Design review: a nanobody against an HTH hxlR-type protein

The surface covered by this nanobody was mostly helical, with nonpolar side chains interspersed among serines and charged residues. It belonged to an HTH hxlR-type domain-containing protein from Paenibacillaceae. All structures and outcomes here were computed rather than measured, so every effect on binding is a prediction.

Target sequence: MVYNVGKKRGDPMPVQLNECPVEVVISSLSGRWKIPIYRYLYNNNQPVRYSALLRHLPSISKKVLTEQLRELERDGIVERKSYPEPRPKVEYTLTSTGRSMIGFLDKISEWGMKHMLSQKEAQKS

Starting nanobody: QVQLVESGGGLVQAGGSLRLSCAASGSFFFEIVMGWYRQAPGKQRELVAAIAILDKTKYGDFVKGRFTISRGNAKNTVYLQMNSLSVEDTAVYYCAALVLLRSGAIRFYWGQGTQVTVSS

Modelled complex:
Amino acid sequence: MVYNVGKKRGDPMPVQLNECPVEVVISSLSGRWKIPIYRYLYNNNQPVRYSALLRHLPSISKKVLTEQLRELERDGIVERKSYPEPRPKVEYTLTSTGRSMIGFLDKISEWGMKHMLSQKEAQKS
Amino acid sequence: QVQLVESGGGLVQAGGSLRLSCAASGSFFFEIVMGWYRQAPGKQRELVAAIAILDKTKYGDFVKGRFTISRGNAKNTVYLQMNSLSVEDTAVYYCAALVLLRSGAIRFYWGQGTQVTVSS
Repeated sequence: MVYNVGKKRGDPMPVQLNECPVEVVISSLSGRWKIPIYRYLYNNNQPVRYSALLRHLPSISKKVLTEQLRELERDGIVERKSYPEPRPKVEYTLTSTGRSMIGFLDKISEWGMKHMLSQKEAQKS
Repeated sequence: QVQLVESGGGLVQAGGSLRLSCAASGSFFFEIVMGWYRQAPGKQRELVAAIAILDKTKYGDFVKGRFTISRGNAKNTVYLQMNSLSVEDTAVYYCAALVLLRSGAIRFYWGQGTQVTVSS
């Protein structure tokens, strides 16, 4: 998704999307289940059956899982692989775009680890 | 609001094993890092283990391969498998999490702690 938030005043306006790139990225992984789904797919490194996702996320309903996967697919993070006869089956994997998100997720993780480590002697409840 | 609930602490003989668990609940986008700290009487609270979004881990130097942090299949749960325990591991173990809230705020949360006692 292309982003342009009033930055180039006076310039021609070829494609106007009033979205902050950071907000777009965070939103694409927002929600209770998107990070867990992403994590599972990333760690498996192979296409994963719908039933395996459902089993891995035991509190999720089938309706919610389907909705979360559809959104991830729409956002280009996950691709759906459908296998025809003899029995239809559906598998999911990260797209190249989805897999490339590891770079910034690693940076967020590094920042978080440093923040965790700085929480010495904290006696908060 | 986010709540962390630990379980699995107790009394164990030296050389034994324990498995601690922590479940996070509440309204939030995701946990950036979850982990375990410990505090022995008269000592500062110290990091035992932490696990980040994509399961990158870090351990305190004193762990020396004896403990393993892992993520459970259940929602927002982490485990600490503690093997080859010694009396020096006696402490209160606290679950901790750095969480991105739906408001956009990043907050650090502590659990209430669970006592681990290692007898010789």

Residues are numbered sequentially along each chain, without an antibody numbering scheme. At the start, the binder's CDR1 lay against target Ser30, Ile35 and Ile108, CDR2 reached from target Arg39 to the helix carrying Ser109, and CDR3 covered that helix from Trp111 onward. Each variant was made from the working design, meaning the best one up to that point.

1. I53S+L54Y had a strongly negative predicted binding outlook. Binder Ile53 had rested on target Ile35 and made a backbone hydrogen bond to Arg39, while binder Leu54 lay among target Tyr38, Arg39, Ile102 and Leu105. The variant could not be placed reliably on the target. Shrinking one CDR2 side chain and enlarging its neighbor may have spoiled a largely nonpolar fit, though the two effects could not be separated.

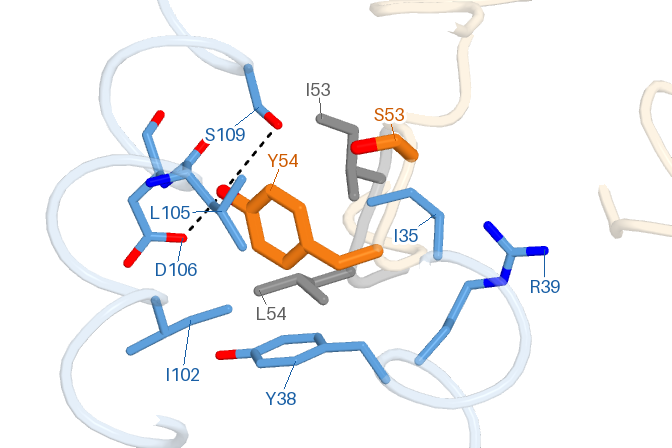
I53S+L54Y near target Ile35, Arg39 and Leu105, with old side chains in gray, new ones in orange and target residues in blue. Here and below, any dashes link polar atoms that lie close in one sampled model; a bond that most other predictions lack is treated as absent in the text.

2. For F30L+G35S+I106L, the predicted call was reduced binding. In the binder, Leu30 kept target Ile35 and added Ile26, Ser35 only grazed target Met116 as the glycine had, and Leu106 stayed on target Trp111. Binder Leu98 lost its contact with target His115, but these modest changes did not single out a responsible swap.

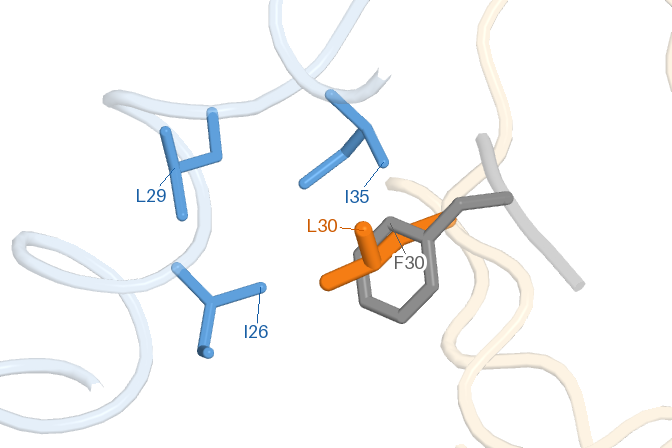
F30L beside target Ile26, Leu29 and Ile35.

3. D55Y+I106Y versus the working design: a large predicted advantage to the working design. Binder Asp55 in CDR2 had only brushed target Arg39 and Asn43, and binder Ile106 in CDR3 had leaned on target Trp111. No dependable pose emerged with the two tyrosines. Their bulk may have been hard to accommodate at either site.

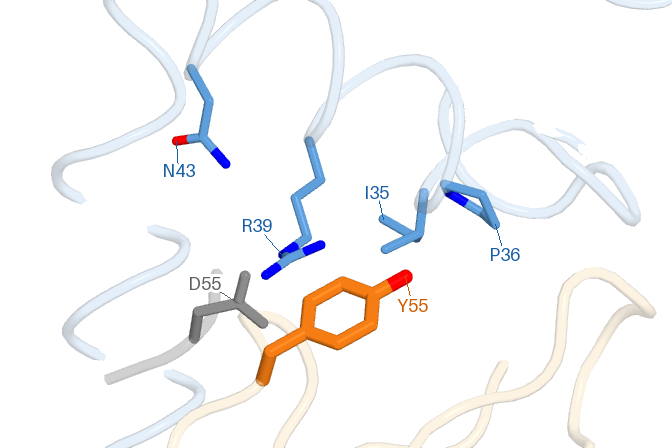
D55Y with target Pro36, Arg39 and Asn43.

4. The computed outlook for I32V+D55Y+L98D was strongly negative. Binder Ile32 had touched target Ile108, and binder Leu98 had covered target Trp111, Gly112 and His115. Burying a carboxylate on such a patch is usually costly, which made L98D a plausible cause. However, the binding mode was uncertain, and D55Y had also been part of the previous setback.

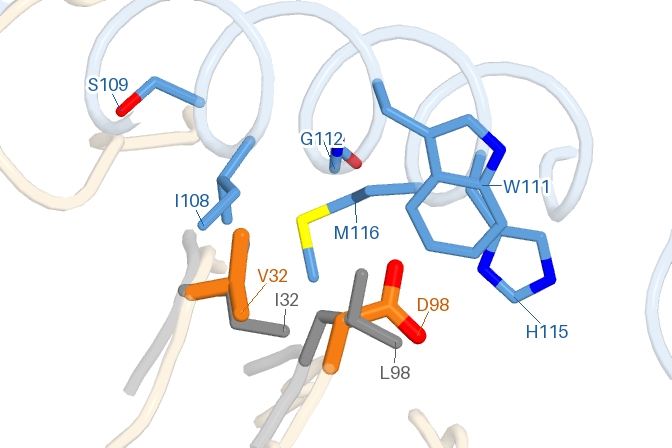
I32V+L98D near target Ile108, Trp111, Gly112 and His115.

5. A52L was predicted to enhance binding. This CDR2 position stayed against target Ser109. Next to it, binder Ile53 gained contact with target Leu105 and a backbone hydrogen bond to Ser109, suggesting a better seated loop. That apparently outweighed the loss of binder Tyr37's hydrogen bond to the target Met116 backbone and of binder Lys58's contact with target Leu117. A52L was carried forward.

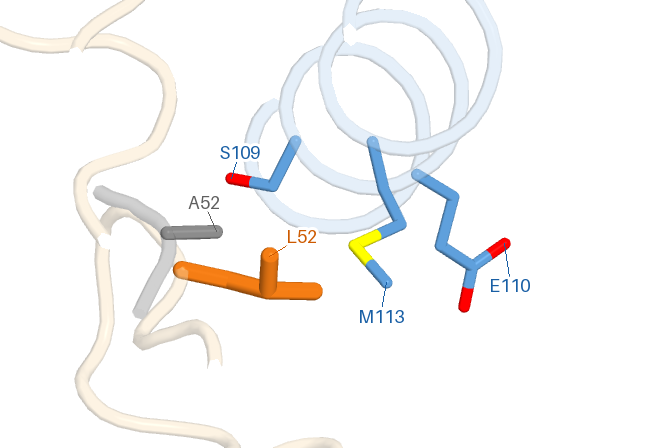
A52L beside target Ser109, Glu110 and Met113.

6. F29H against the working design was a predicted tie. Binder Phe29 in CDR1 had rested on target Ser30, and histidine kept that contact while adding a hydrogen bond to it. The bond may only have repaid the cost of taking a polar ring out of water. The swap was not kept.

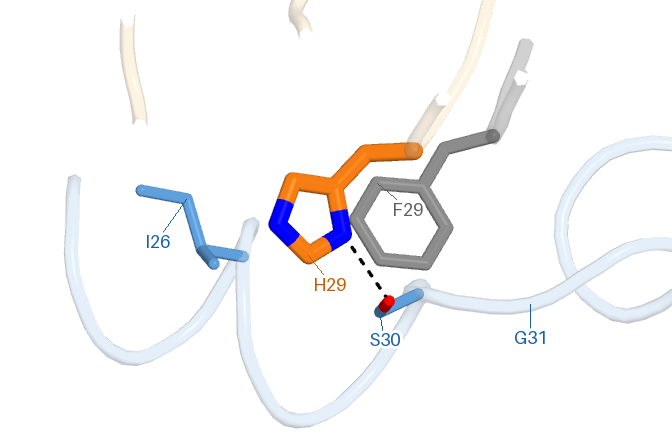
F29H with target Ile26, Ser30 and Gly31.

7. F29H+L52D+F108M had a positive modeled outlook. Binder His29 touched target Ile26, hydrogen bonded to Ser30 and paired backbone to backbone with Gly31. Binder Asp52 added a hydrogen bond to target Ser109 and contact with Met113, while Met108 in CDR3 kept target Met116 but let go of Gln119. Elsewhere, binder Lys56 formed a salt bridge with target Asp106 and binder Tyr37 recovered its hydrogen bond, although binder Ile53 gave up its recent gains. The richer polar network may explain the result, but no single swap could be credited. All three entered the working design.

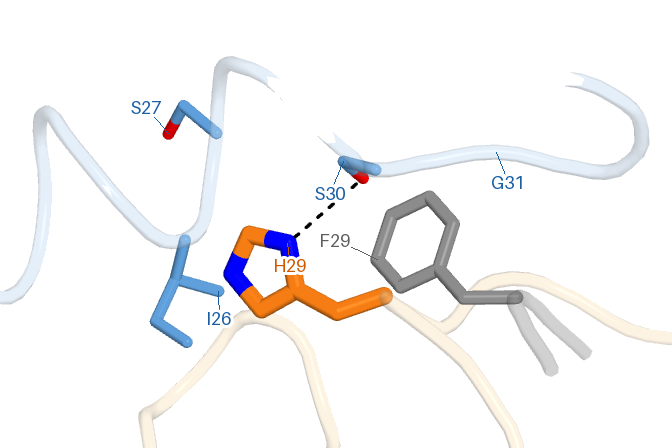
F29H near target Ile26, Ser27, Ser30 and Gly31.

8. The predicted call on H29L+M108F was weaker binding. Binder Leu29 only skimmed target Ile26 and Ser30 and made neither of histidine's hydrogen bonds. A bond that binder Arg102 made to target Ser30 in the working design also disappeared. Binder Phe108 still met target Met116, so the contacts pointed toward position 29 without isolating it.

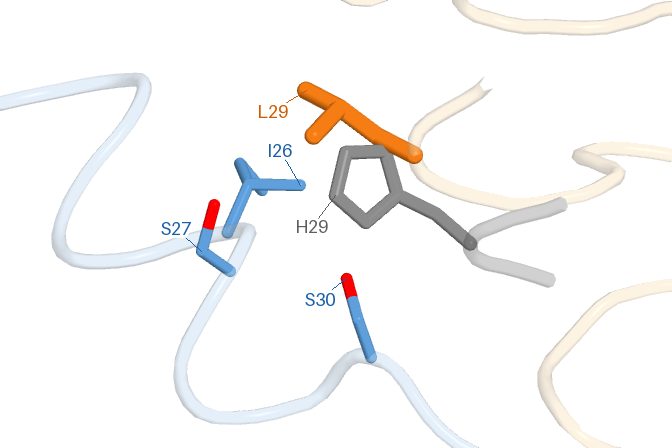
H29L beside target Ile26, Ser27 and Ser30.

9. D52Y+L54H+R102L versus the working design: the predicted advantage went to the working design. Binder Tyr52 spread over target Ser109, Glu110 and Met113 but lost the hydrogen bond to Ser109. Binder His54 bonded to target Asp106 while leaving Leu105 and Ser109, and binder Leu102 found no lasting partner in place of target Ser30. The pose shifted, and the new contacts apparently did not make up for those lost at the two serines.

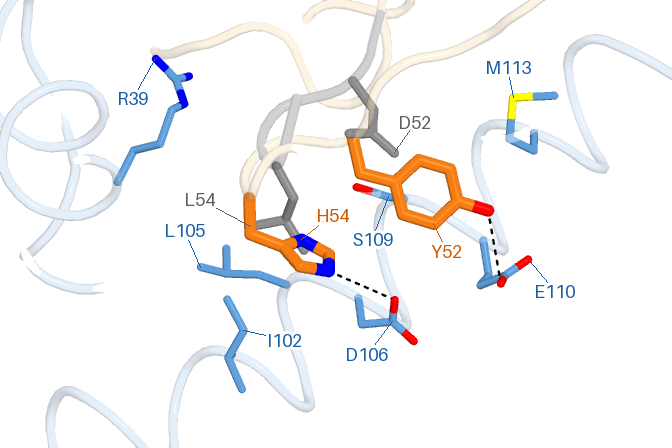
D52Y+L54H among target Leu105, Asp106, Ser109 and Met113.

10. The predicted outlook for F30Y+I51L+L100F was negative. Each new binder residue kept its predecessor's partners: Tyr30 on target Ile26 and Ile35, Leu51 just reaching target Met113, and Phe100 on target Ile26. Binder His29, however, lost its own contact with Ile26. The larger side chains may have crowded that corner, though the contacts offered little firm explanation.

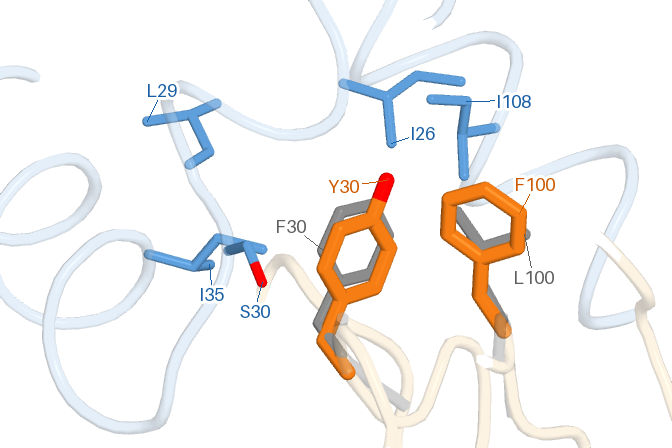
F30Y+L100F around target Ile26, Ser30 and Ile35.

11. D55F was predicted to reduce binding. In the working design, binder Asp55 now formed a salt bridge with target Arg39. Phenylalanine still lay against the arginine but could not pair with its charge. That loss probably outweighed a new hydrogen bond from framework Asn73 to the target His56 backbone and a contact between framework Ala74 and target Leu57.

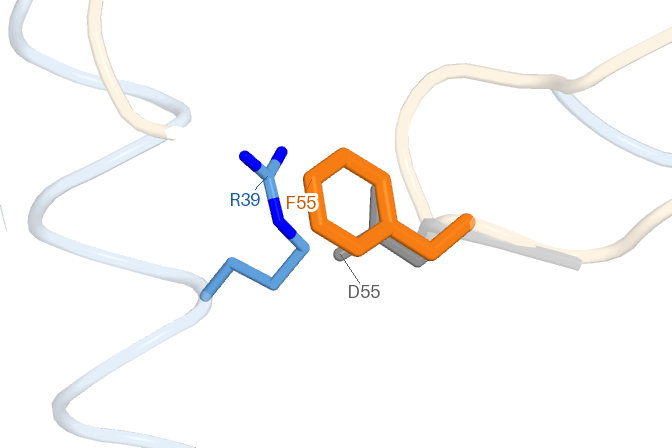
D55F beside target Arg39.

12. D52R+K58G+L100A against the working design gave the latter a large computed advantage. The swaps replaced the binder's hydrogen bond partner for target Ser109, removed the lysine lying along target Met113 and Leu117, and shortened the leucine on target Ile26. No trustworthy pose remained, perhaps because several supports were disturbed at once.

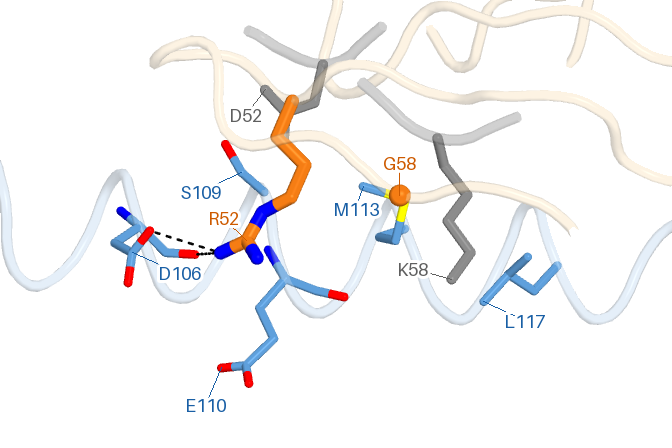
D52R+K58G near target Ser109, Met113 and Leu117.

13. H29F had a negative predicted outlook. The restored binder phenylalanine touched target Glu23, Ile26, Ser27 and Ser30, but the hydrogen bonds to Ser30 and Gly31 were gone. Binder Arg102 also lost target Ser30, and binder Phe30 left target Ile35. Since the same two residues had tied in variant 6, histidine's value seemed to depend on the rest of the design.

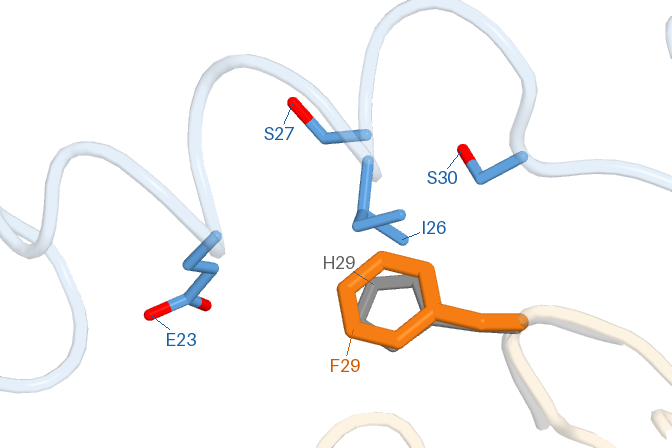
H29F with target Glu23, Ile26, Ser27 and Ser30.

14. For D52S, the predicted call was essentially unchanged binding. Binder Ser52 preserved the hydrogen bond to target Ser109 while dropping the contact with Met113. This suggested that a small hydrogen-bonding group was sufficient here and that the negative charge was dispensable. The working design kept Asp52.

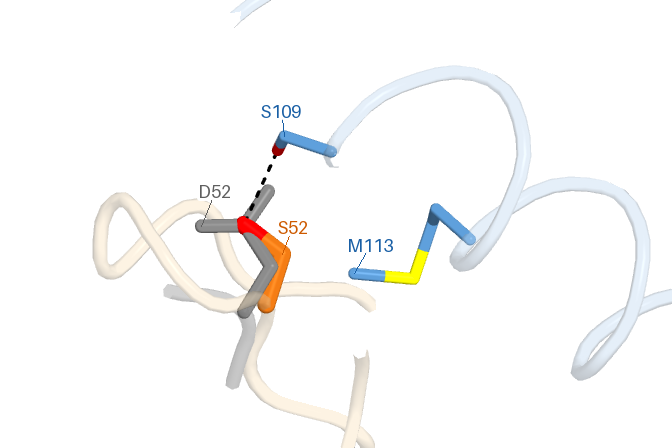
D52S beside target Ser109 and Met113.

15. H29V versus the working design: the prediction favored the working design. Binder Val29 retained only a nonbonded contact with target Ser30. Binder Arg102 again lost its bond to that serine, and binder Leu98 came away from target Trp111. As with leucine and phenylalanine, a nonpolar side chain seemed unable to sustain the local hydrogen bonds.

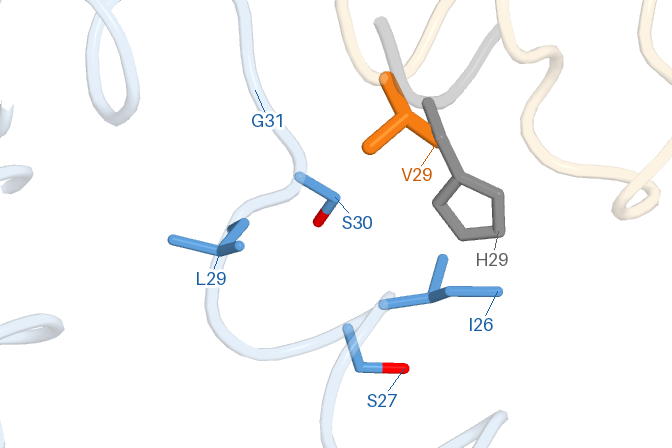
H29V near target Ile26, Ser30 and Gly31.

16. The modeled outlook for I53F+D55F was positive. Binder Phe53 kept target Ile35 and the backbone bond to Arg39, and extended to target Leu105, Ile108 and Ser109. Binder Phe55 again gave up the salt bridge, while framework Asn73 gained hydrogen bonds to target Arg39 and His56. Because D55F alone had been unfavorable, the gain pointed to I53F, whose ring probably filled nonpolar space between the helices. Both swaps were kept.

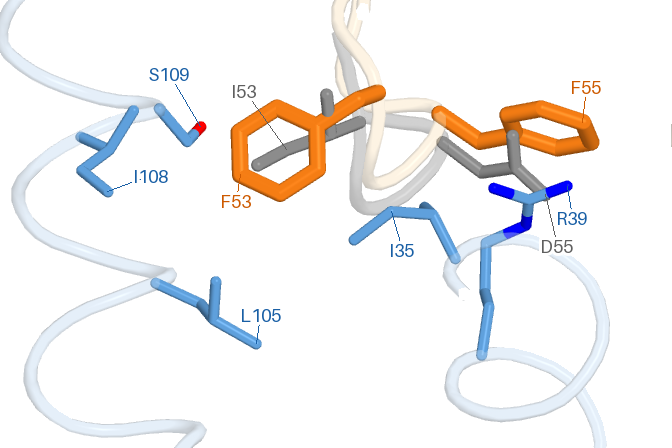
I53F+D55F among target Ile35, Arg39, Leu105 and Ile108.

Variant 16 was the best design overall, with a confidently modeled interface and far better predicted binding than the starting nanobody. It differed from the start by F29H+A52D+I53F+D55F+F108M.

Final nanobody: QVQLVESGGGLVQAGGSLRLSCAASGSFHFEIVMGWYRQAPGKQRELVAAIDFLFKTKYGDFVKGRFTISRGNAKNTVYLQMNSLSVEDTAVYYCAALVLLRSGAIRMYWGQGTQVTVSS

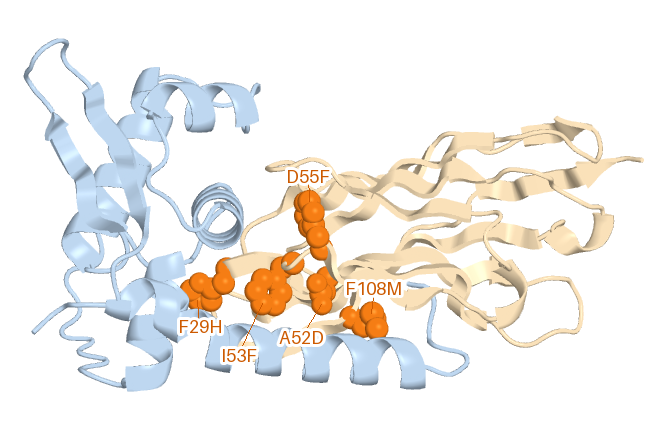
The whole final complex, with the target in pale blue, the binder in pale orange and side chains that differ from the start as orange spheres.

The predictions favored a binder that combined nonpolar coverage of the helices with hydrogen bonds to target Ser30 and Ser109. Binder position 53 did best with an aromatic ring spanning target Ile35, Leu105 and Ile108. In the later designs, position 29 favored histidine, which shared target Ser30 with binder Arg102. At binder position 52, leucine improved on alanine, and aspartate and serine later served about equally as partners for target Ser109. Binder Leu54, Leu98, Leu100, Ile106 and Met108 supplied further nonpolar contact, and binder Lys56 paired with target Asp106, although none was tested alone.

The predictions disfavored replacing binder His29 with a nonpolar residue once its network had formed, or removing the Asp55 salt bridge without compensation; Phe53 together with Asp55 remained untested. Weaker evidence, from combined swaps only, argued against serine at binder position 53, polar rings at 54, tyrosine at 55, tyrosine or arginine at 52, and a negative charge at 98.